The target was a putative pterin-4-alpha-carbinolamine dehydratase from Micromonosporaceae.

Target sequence: MGVVWKRGQRHDYLSEAFSQLPGWMRDGDGIKRTLQLDDAQHTVLTERITVAADALGVRPHIRRLDGRTQIKVCCGSESALTPSEVGLAARIEAIYSQITR

Starting nanobody, numbered sequentially rather than by an antibody scheme: QVQLVESGGGSVQAGGSLRLSCAASGNTDNLFVMGWFRQGPGKEREGVASIFLWLGTTYYTDSVKGRFTISQDNAKNTIYLQMNSLKPEDTAMYFCAGLRILPGGRSPDGTDEYWGRGTQVTVSS

Here is the predicted structure of the unmutated complex.
């Protein structure tokens, strides 16, 4: 059967994928993103993020401040990204792109 | 509960080209990484190429850089491996593999791993 992705290789893969997510930064035991959205866009983004997060088993923290939307995704460790964090960030970028076209 | 089916293997002379396909079916919504591995005669299985499906980020082992290209068709849950300038040392069984994110932590890292049956690639000199 052979050896598939080792744990370390999947971690390296996640770090590389995360580096391709512009505007996302490590923040303690999670990752964060700040977006410029109007109120209607913020509402739509929040609703769609909730659906995506539920499918991935993750609970993002979303705040609205001074015309900005701040998103924090946690549940990783200080030393490692998780597939759910990177996966949700990728989904959020797709939603953001759709909303702002 | 993902099924991976490879196709496109065969025999070719050195310098030739082949294109492998791997179609994913079943519960593919959270399938986020797919890739190709190979195992040659008397050798250990090695990674060849992989792709993070949601971003298109690709990775290659050094021995195939510049000759092999991994790509995806998002609408079909299918990845491809274009293999150019094939060498006899590329002879191997090629396996498709995939990682799916599992909500609720069924595994320690929150993912499940799936494998195809493999497709044989034979490069004669």
């Amino acid at each position: 059967m052979g050896v598939v992705w080792k744990r370390g290789q999947r971690h390296d893969y996640l770090s590389e994928a995360f580096s391709q997510l512009p505007g996302w930064m490590r923040d303690g035991d999670g990752i964060k993103r700040t977006l410029q959205l109007d109120d209607a866009q913020h509402t739509v983004l929040t609703e769609r993020i909730t659906v995506a997060a539920d499918a991935l088993g993750v609970r993002p923290h979303i705040r609205r401040l001074d015309g900005r939307t701040q998103i924090k995704v946690c549940c990783g460790s200080e030393s490692a990204l998780t597939p759910s964090e990177v996966g949700l960030a990728a989904r959020i970028e797709a939603i953001y792109s759709q909303i702002t076209r | 509960q993902v099924q991976l089916v490879e196709s496109g293997g065969g025999s070719v002379q050195a310098g030739g080209s082949l294109r492998l396909s791997c179609a994913a079916s079943g519960n593919t919504d959270n399938l986020f990484v797919m890739g190709w591995f190979r195992q040659g005669p008397g050798k250990e299985r090695e990674g060849v190429a992989s792709i993070f499906l949601w971003l298109g980020t690709t990775y290659y082992t050094d021995s195939v850089k510049g000759r092999f290209t991994i790509s995806q068709d998002n609408a079909k849950n299918t990845i491809y491996l274009q293999m150019n300038s094939l060498k006899p040392e590329d002879t191997a069984m090629y396996f498709c593999a995939g990682l799916r994110i599992l909500p609720g932590g069924r595994s320690p890292d929150g993912t499940d791993e799936y494998w195809g049956r493999g497709t044989q690639v034979t490069v004669s000199s």

None of these binders was made or tested; all structures and binding outcomes are predictions.

The first candidate changed the binder's Gly35 to Gln, Phe52 to Leu, Ile101 to Glu and Pro108 to Ile. Relative to the starting design, the initial reference, it was predicted to bind worse. Phe52 in CDR2 had rested against the target's Tyr13, Ala17 and Val86, and Ile101 in CDR3 against its Leu56 and Pro83. Shrinking one and charging the other may have undermined these hydrophobic contacts, but no reliable pose emerged.

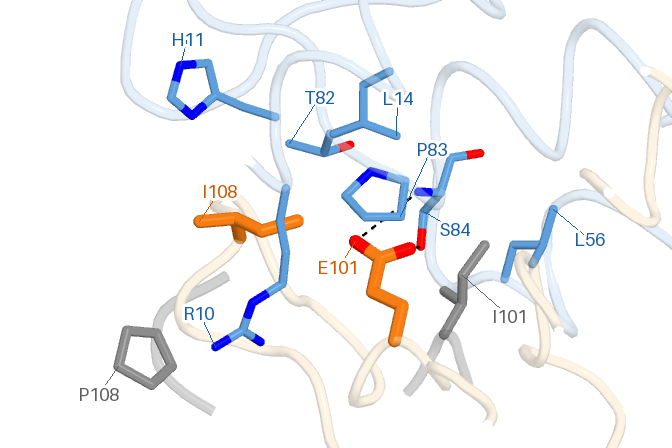
Ile101 to Glu and Pro108 to Ile near the target's Leu56 and Pro83, with old side chains gray, new ones orange and target residues blue. Each close-up shows one of several predicted models, with close polar atoms joined by dashes; a bond that most other predictions lack is treated as absent in the text.

For Phe32 to Trp, in CDR1, the model suggested essentially unchanged recognition of the target. The larger ring traded the target's Pro83 for its Tyr13, Leu14, Ala17 and Val86. However, the pose shifted, and the binder's Phe52 and Glu113 lost contacts, perhaps cancelling any benefit. Phe32 stayed.

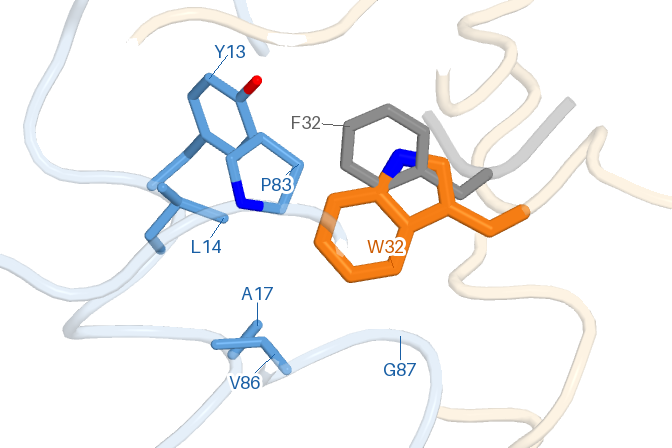
Phe32 to Trp beside the target's Tyr13, Leu14, Ala17 and Val86.

With Asp109 to Lys, in CDR3, the modelled complex strengthened. Asp109 had formed a salt bridge with the target's Arg10, whereas lysine found no lasting partner. The gain may have come from the accompanying shift in pose: the binder's Gly104 formed a backbone hydrogen bond with the target's Leu56, and its Phe32 moved from the target's Pro83 to Val86. This candidate became the reference.

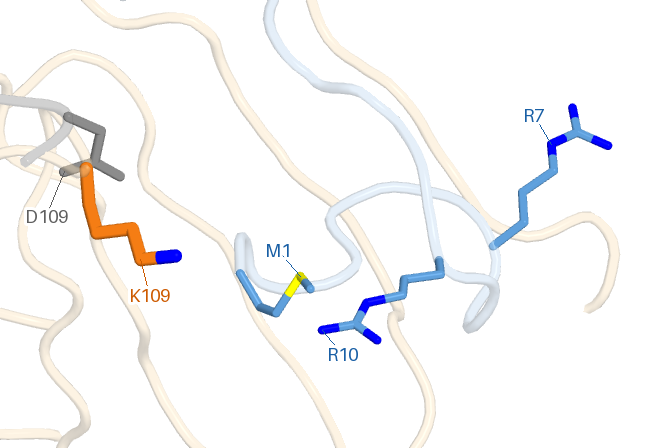
Asp109 to Lys with the target's Met1, Arg7 and Arg10.

Gly98 to Asn, Ile101 to Phe, Gly104 to Thr and Thr111 to Leu, all in CDR3, left predicted affinity far lower than before. The binder could no longer be placed with confidence. Ile101 and Thr111 had both touched the target's Pro83, and Gly104 had bonded to its Leu56. Adding bulk throughout while removing two flexible glycines may have distorted the loop.

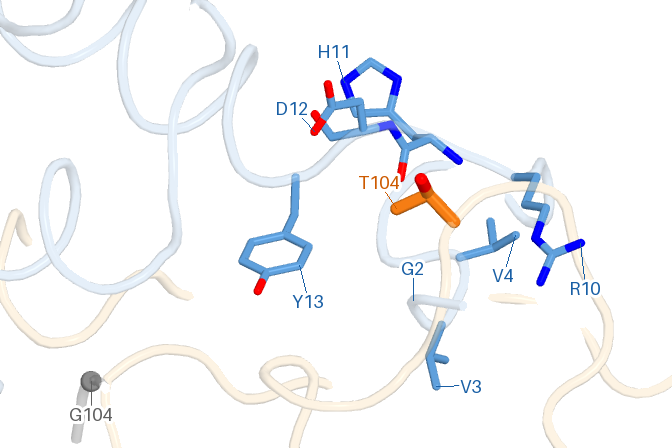
Gly104 to Thr, laid onto the reference's pose, with the target's Val4, Arg10 and Tyr13.

The candidate with Asn30 to Thr, Phe52 to Ile, Leu55 to Gln and Leu99 to Phe was a much weaker predicted binder than the reference. Its pose was uncertain. The original residues had all engaged the target: Asn30 at the Ala55 backbone, Phe52 at Glu16 and Ala17, Leu55 at Leu21 and Ala90, and Leu99 at Trp5 and Tyr13. With so much disturbed, no single mutation could be blamed.

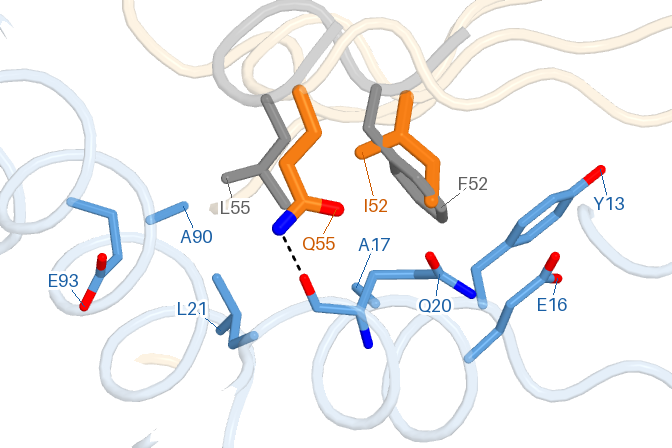
Leu55 to Gln and Phe52 to Ile near the target's Glu16, Ala17, Leu21 and Ala90.

For Asn30 to Asp alone, the computed binding outlook was strongly negative. The CDR1 asparagine had hydrogen-bonded to the backbone of the target's Ala55, and without it no dependable pose was found. Aspartate has nearly the same shape but is charged and cannot donate a hydrogen bond, which suggested that the amide mattered. Asn30 was kept.

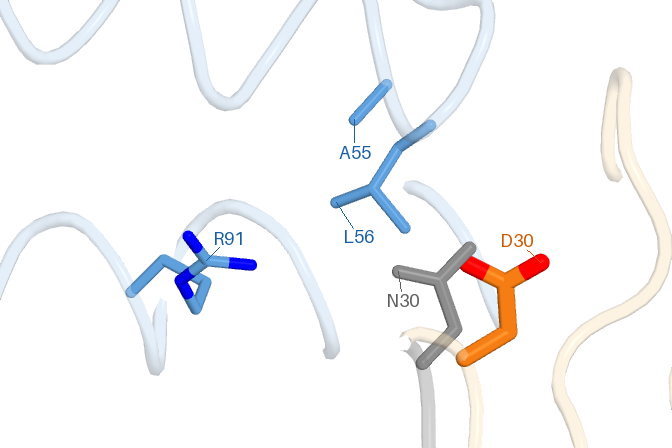
Asn30 to Asp beside the target's Ala55, Leu56 and Arg91.

Relative to the reference, Leu102 to Ile was expected to bind better. This CDR3 leucine had only grazed the target's Leu56 and Ser84, and isoleucine grazed just Ser84, so the contacts did not explain the gain. Branching closer to the backbone may have steadied the loop. Ile102 was carried forward.

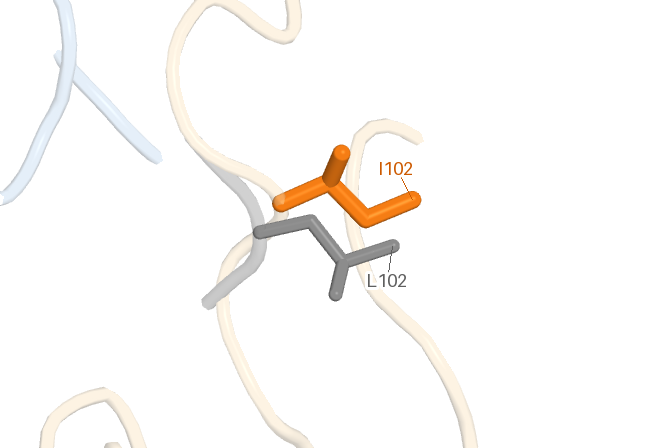
Leu102 to Ile, with no target residue close enough to be drawn.

The model suggested that Trp54 to Glu, in CDR2, hindered recognition. Tryptophan had covered the target's Leu56, Gly87, Ala90 and Arg91. Glutamate kept the last two and added Ala94, while the binder's Asn30 gained a hydrogen bond to the target's Arg91. In this setting, that apparently did not repay the loss of the broad ring, and Trp54 remained.

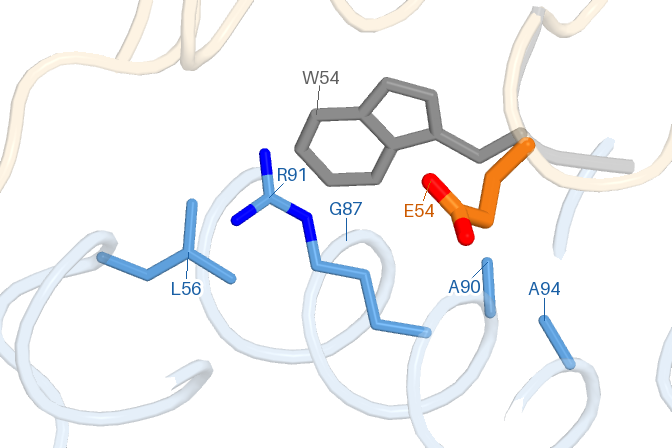
Trp54 to Glu among the target's Leu56, Gly87, Ala90, Arg91 and Ala94.

Owing to Glu113 to Asn, in CDR3, the predicted complex weakened. Glutamate had only brushed the target's Trp5 and Arg10, whereas asparagine settled against Trp5. Closer contact was therefore not enough; losing a negative charge near the target's arginine may have cost more. The reference kept Glu113.

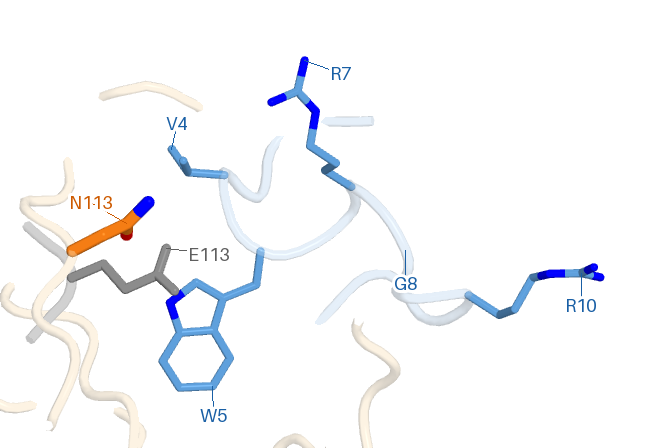
Glu113 to Asn near the target's Trp5, Arg7 and Arg10.

Leu55 to Val, Thr57 to Tyr, Pro108 to Leu and Glu113 to Met together left modelled affinity much lower. On the target, Tyr57 still met Gln20, Leu108 reached Arg7 and Met113 touched Trp5. But the shorter Val55 lost the target's Ala17 and Leu21, and the binder's Trp54 came away from the target's Ala90. Thinner CDR2 packing and the missing charge at 113 were both plausible causes.

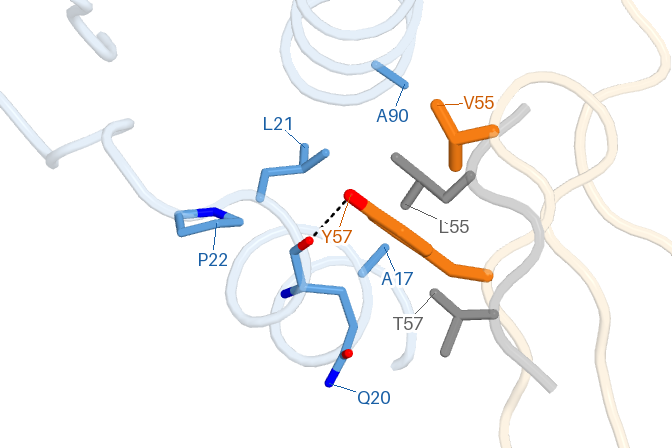
Leu55 to Val and Thr57 to Tyr facing the target's Ala17, Gln20, Leu21 and Ala90.

The candidate combining Asp29 to Ser, Phe32 to Arg, Gly35 to Met and Phe52 to Tyr was a far weaker computed binder than the reference. It had no well-defined pose. Asp29's backbone had bonded to the target's Arg91, and both phenylalanines had leaned on its Tyr13. Making those positions more polar, or crowding the target's Trp5 with methionine, could have been responsible.

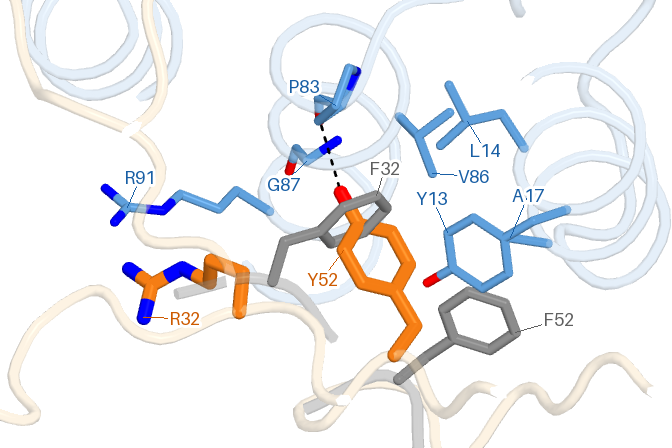
Phe52 to Tyr and Phe32 to Arg around the target's Tyr13, Ala17 and Val86.

For Trp54 to Phe, the predicted outlook was negative. The smaller ring retained the target's Gly87, Ala90 and Arg91 but, like glutamate, missed its Leu56. The binder's Tyr59 gained contacts, while its Phe52 lost the target's Tyr13 and its Leu55 lost the target's Ala17. In this reference, tryptophan's reach seemed to matter more than aromatic character alone.

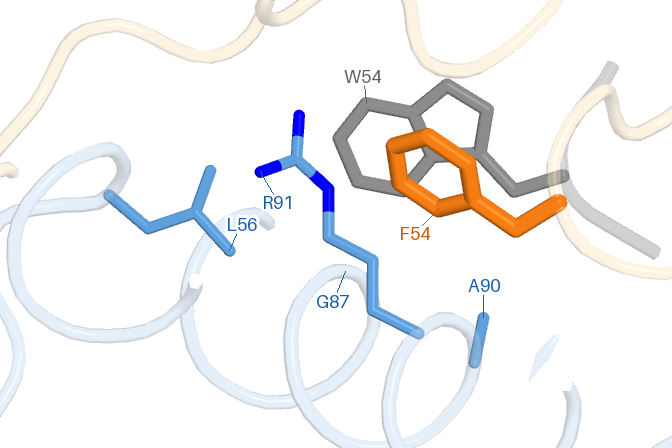
Trp54 to Phe beside the target's Leu56, Gly87, Ala90 and Arg91.

Compared with the reference, Thr111 to Val was predicted to bind about equally well. Threonine had hydrogen-bonded to the target's Arg10 and touched its Pro83. Valine, similar in shape but lacking the hydroxyl, lay against both and against the target's Tyr13. Packing apparently made up for the bond, and Thr111 stayed.

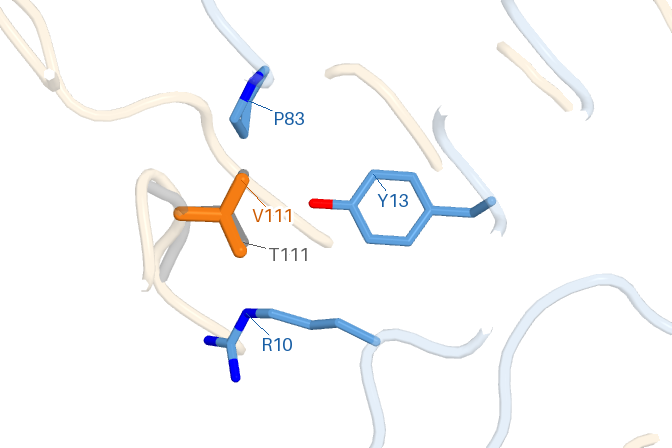
Thr111 to Val with the target's Arg10, Tyr13 and Pro83.

The model suggested that Leu55 to Met, Gly105 to Ser and Lys109 to Asp enhanced recognition. Methionine kept leucine's hold on the target's Ala17, Leu21 and Ala90, while the other two positions remained marginal. The binder's Ser50 newly touched the target's Val4. These small differences singled out no mutation, though aspartate's return suggested that lysine was not itself essential. All three entered the reference.

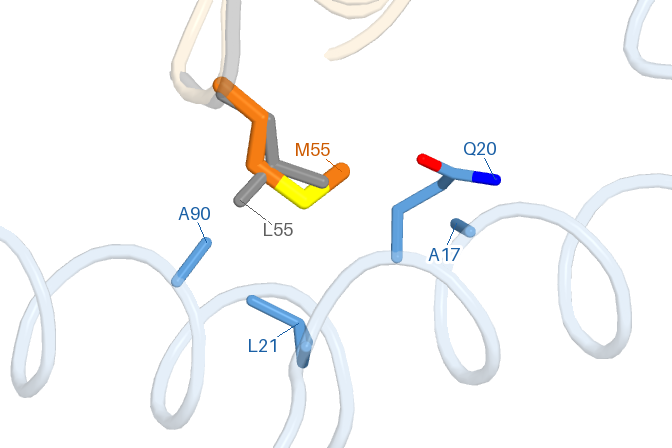
Leu55 to Met against the target's Ala17, Gln20, Leu21 and Ala90.

With Pro103 to Ala, the modelled complex stayed about as strong as before. Both CDR3 side chains touched the target's Leu56, so the proline ring seemed dispensable. The binder's Ser50 lost the target's Val4, and its Thr111 lost the bond to the target's Arg10, without evident cost. Pro103 was retained.

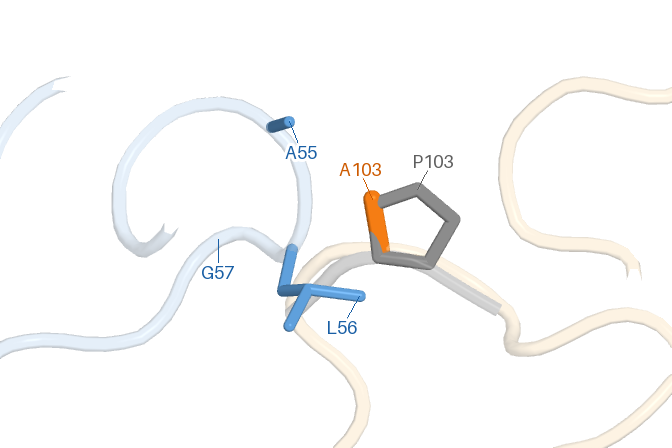
Pro103 to Ala near the target's Ala55, Leu56 and Gly57.

Tyr59 to Glu, Leu99 to Val and Arg106 to Lys left expected affinity far below that of the reference. Tyr59 in CDR2 had rested on the target's Val4, whereas glutamate sat close to its Glu16, where like charges probably repelled. Val99 kept the target's Trp5 and Tyr13, but Lys106 loosened the contact with its Cys75. The binder's Glu113 also lost a salt bridge to the target's Arg10. New hydrogen bonds elsewhere apparently did not compensate.

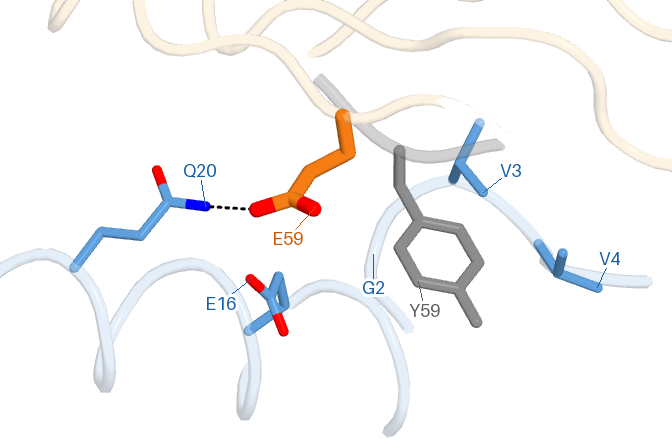
Tyr59 to Glu beside the target's Val4, Glu16 and Gln20.

The Thr57 to Ser candidate was much like the reference in predicted binding. Threonine had pressed against the target's Gln20, which serine scarcely reached, so the extra methyl group seemed to contribute little. The reference was unchanged.

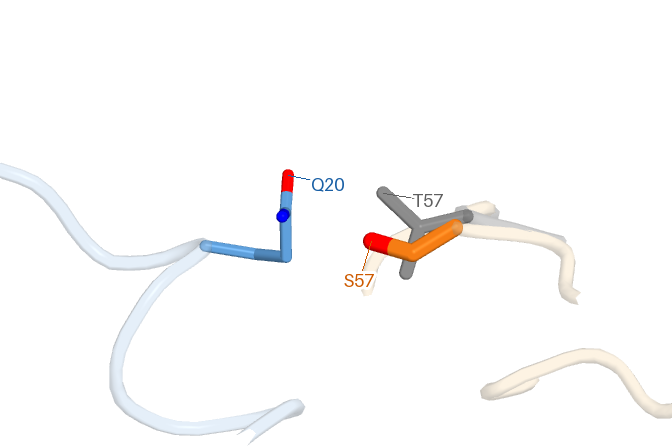
Thr57 to Ser next to the target's Gln20.

For Trp54 to Glu, Thr57 to Ser, Leu99 to Arg and Arg100 to Tyr together, the computed outlook was positive. Arg99 preserved leucine's packing on the target's Trp5 and Tyr13 and added a hydrogen bond to the Trp5 backbone. Ser57 now bonded to the target's Gln20, while position 100 still had no stable partner. Glu54 again gave up the target's Leu56 and Gly87 for Ala94, and the binder's Asn30 again bonded to the target's Arg91.

Alone, Glu54 had been unfavorable in an earlier reference and Ser57 neutral. Arg99 was thus a plausible contributor, though it was never isolated. All four mutations were carried forward.

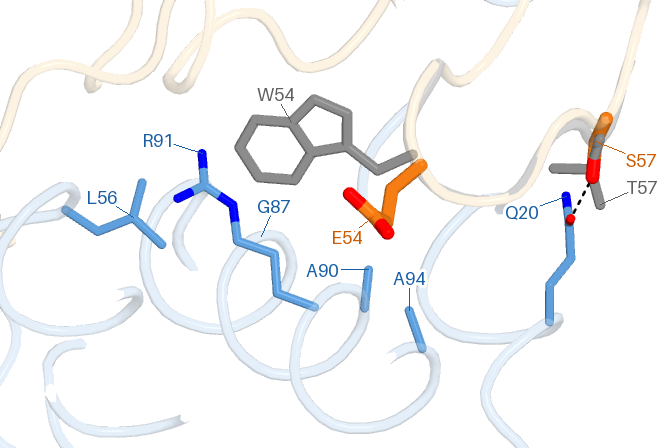
Trp54 to Glu and Thr57 to Ser with the target's Gln20, Ala90, Arg91 and Ala94.

Relative to this reference, Phe32 to Trp was predicted to bind worse. Phenylalanine already contacted the target's Tyr13, Ala17, Val86 and Gly87, and tryptophan exchanged Gly87 for Leu14 and Pro83. The binder's Phe52 lost the target's Glu16, and its Pro108 lost a backbone bond to the target's Arg7. As before, the larger ring seemed to disturb other contacts, now with less to gain. Phe32 stayed.

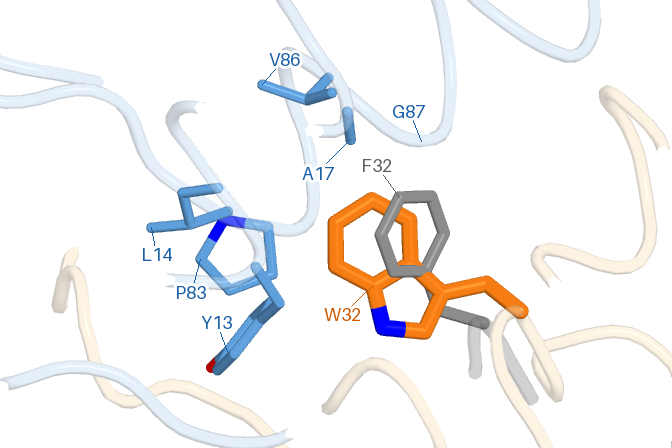
Phe32 to Trp among the target's Tyr13, Leu14, Ala17, Pro83 and Val86.

The best design, predicted to bind far better than the start and with a confidently modelled interface, carried Trp54 to Glu, Leu55 to Met, Thr57 to Ser, Leu99 to Arg, Arg100 to Tyr, Leu102 to Ile and Gly105 to Ser.

Final sequence: QVQLVESGGGSVQAGGSLRLSCAASGNTDNLFVMGWFRQGPGKEREGVASIFLEMGSTYYTDSVKGRFTISQDNAKNTIYLQMNSLKPEDTAMYFCAGRYIIPGSRSPDGTDEYWGRGTQVTVSS

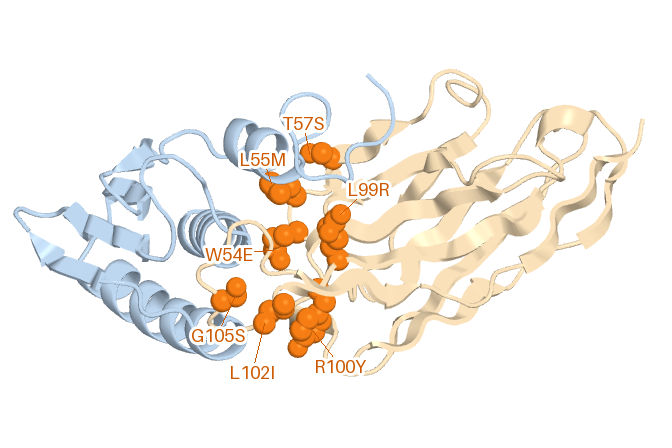
The whole final complex, with the target pale blue, the binder pale orange and side chains that differ from the start as orange spheres.

The predictions favored a binder with Phe32 and Phe52 against the target's helical surface around Tyr13 and Ala17, and a long nonpolar side chain at 55 reaching its Leu21 and Ala90. The target's Trp5 was covered by the binder's Val33, Phe37, Ala97 and Arg99, and its Leu56 and Pro83 by Ile101. Among polar contacts, the clearest preference was for the binder's Asn30, whose amide bonded to the target's Ala55 backbone. The best design also used Gly104 to bond to the target's Leu56 backbone, and kept acidic residues at 109 and 113, near the target's arginine-bearing loop.

Binder positions 57, 103 and 111 tolerated conservative changes. Position 54 depended on context, with tryptophan favored in single comparisons and glutamate succeeding only alongside other mutations. The predictions argued against aspartate at 30, tryptophan at 32 and asparagine at 113. Less firmly, because these came in combinations, they discouraged a short or polar residue at 55, added bulk throughout CDR3, and a negative charge at 59 beside the target's Glu16.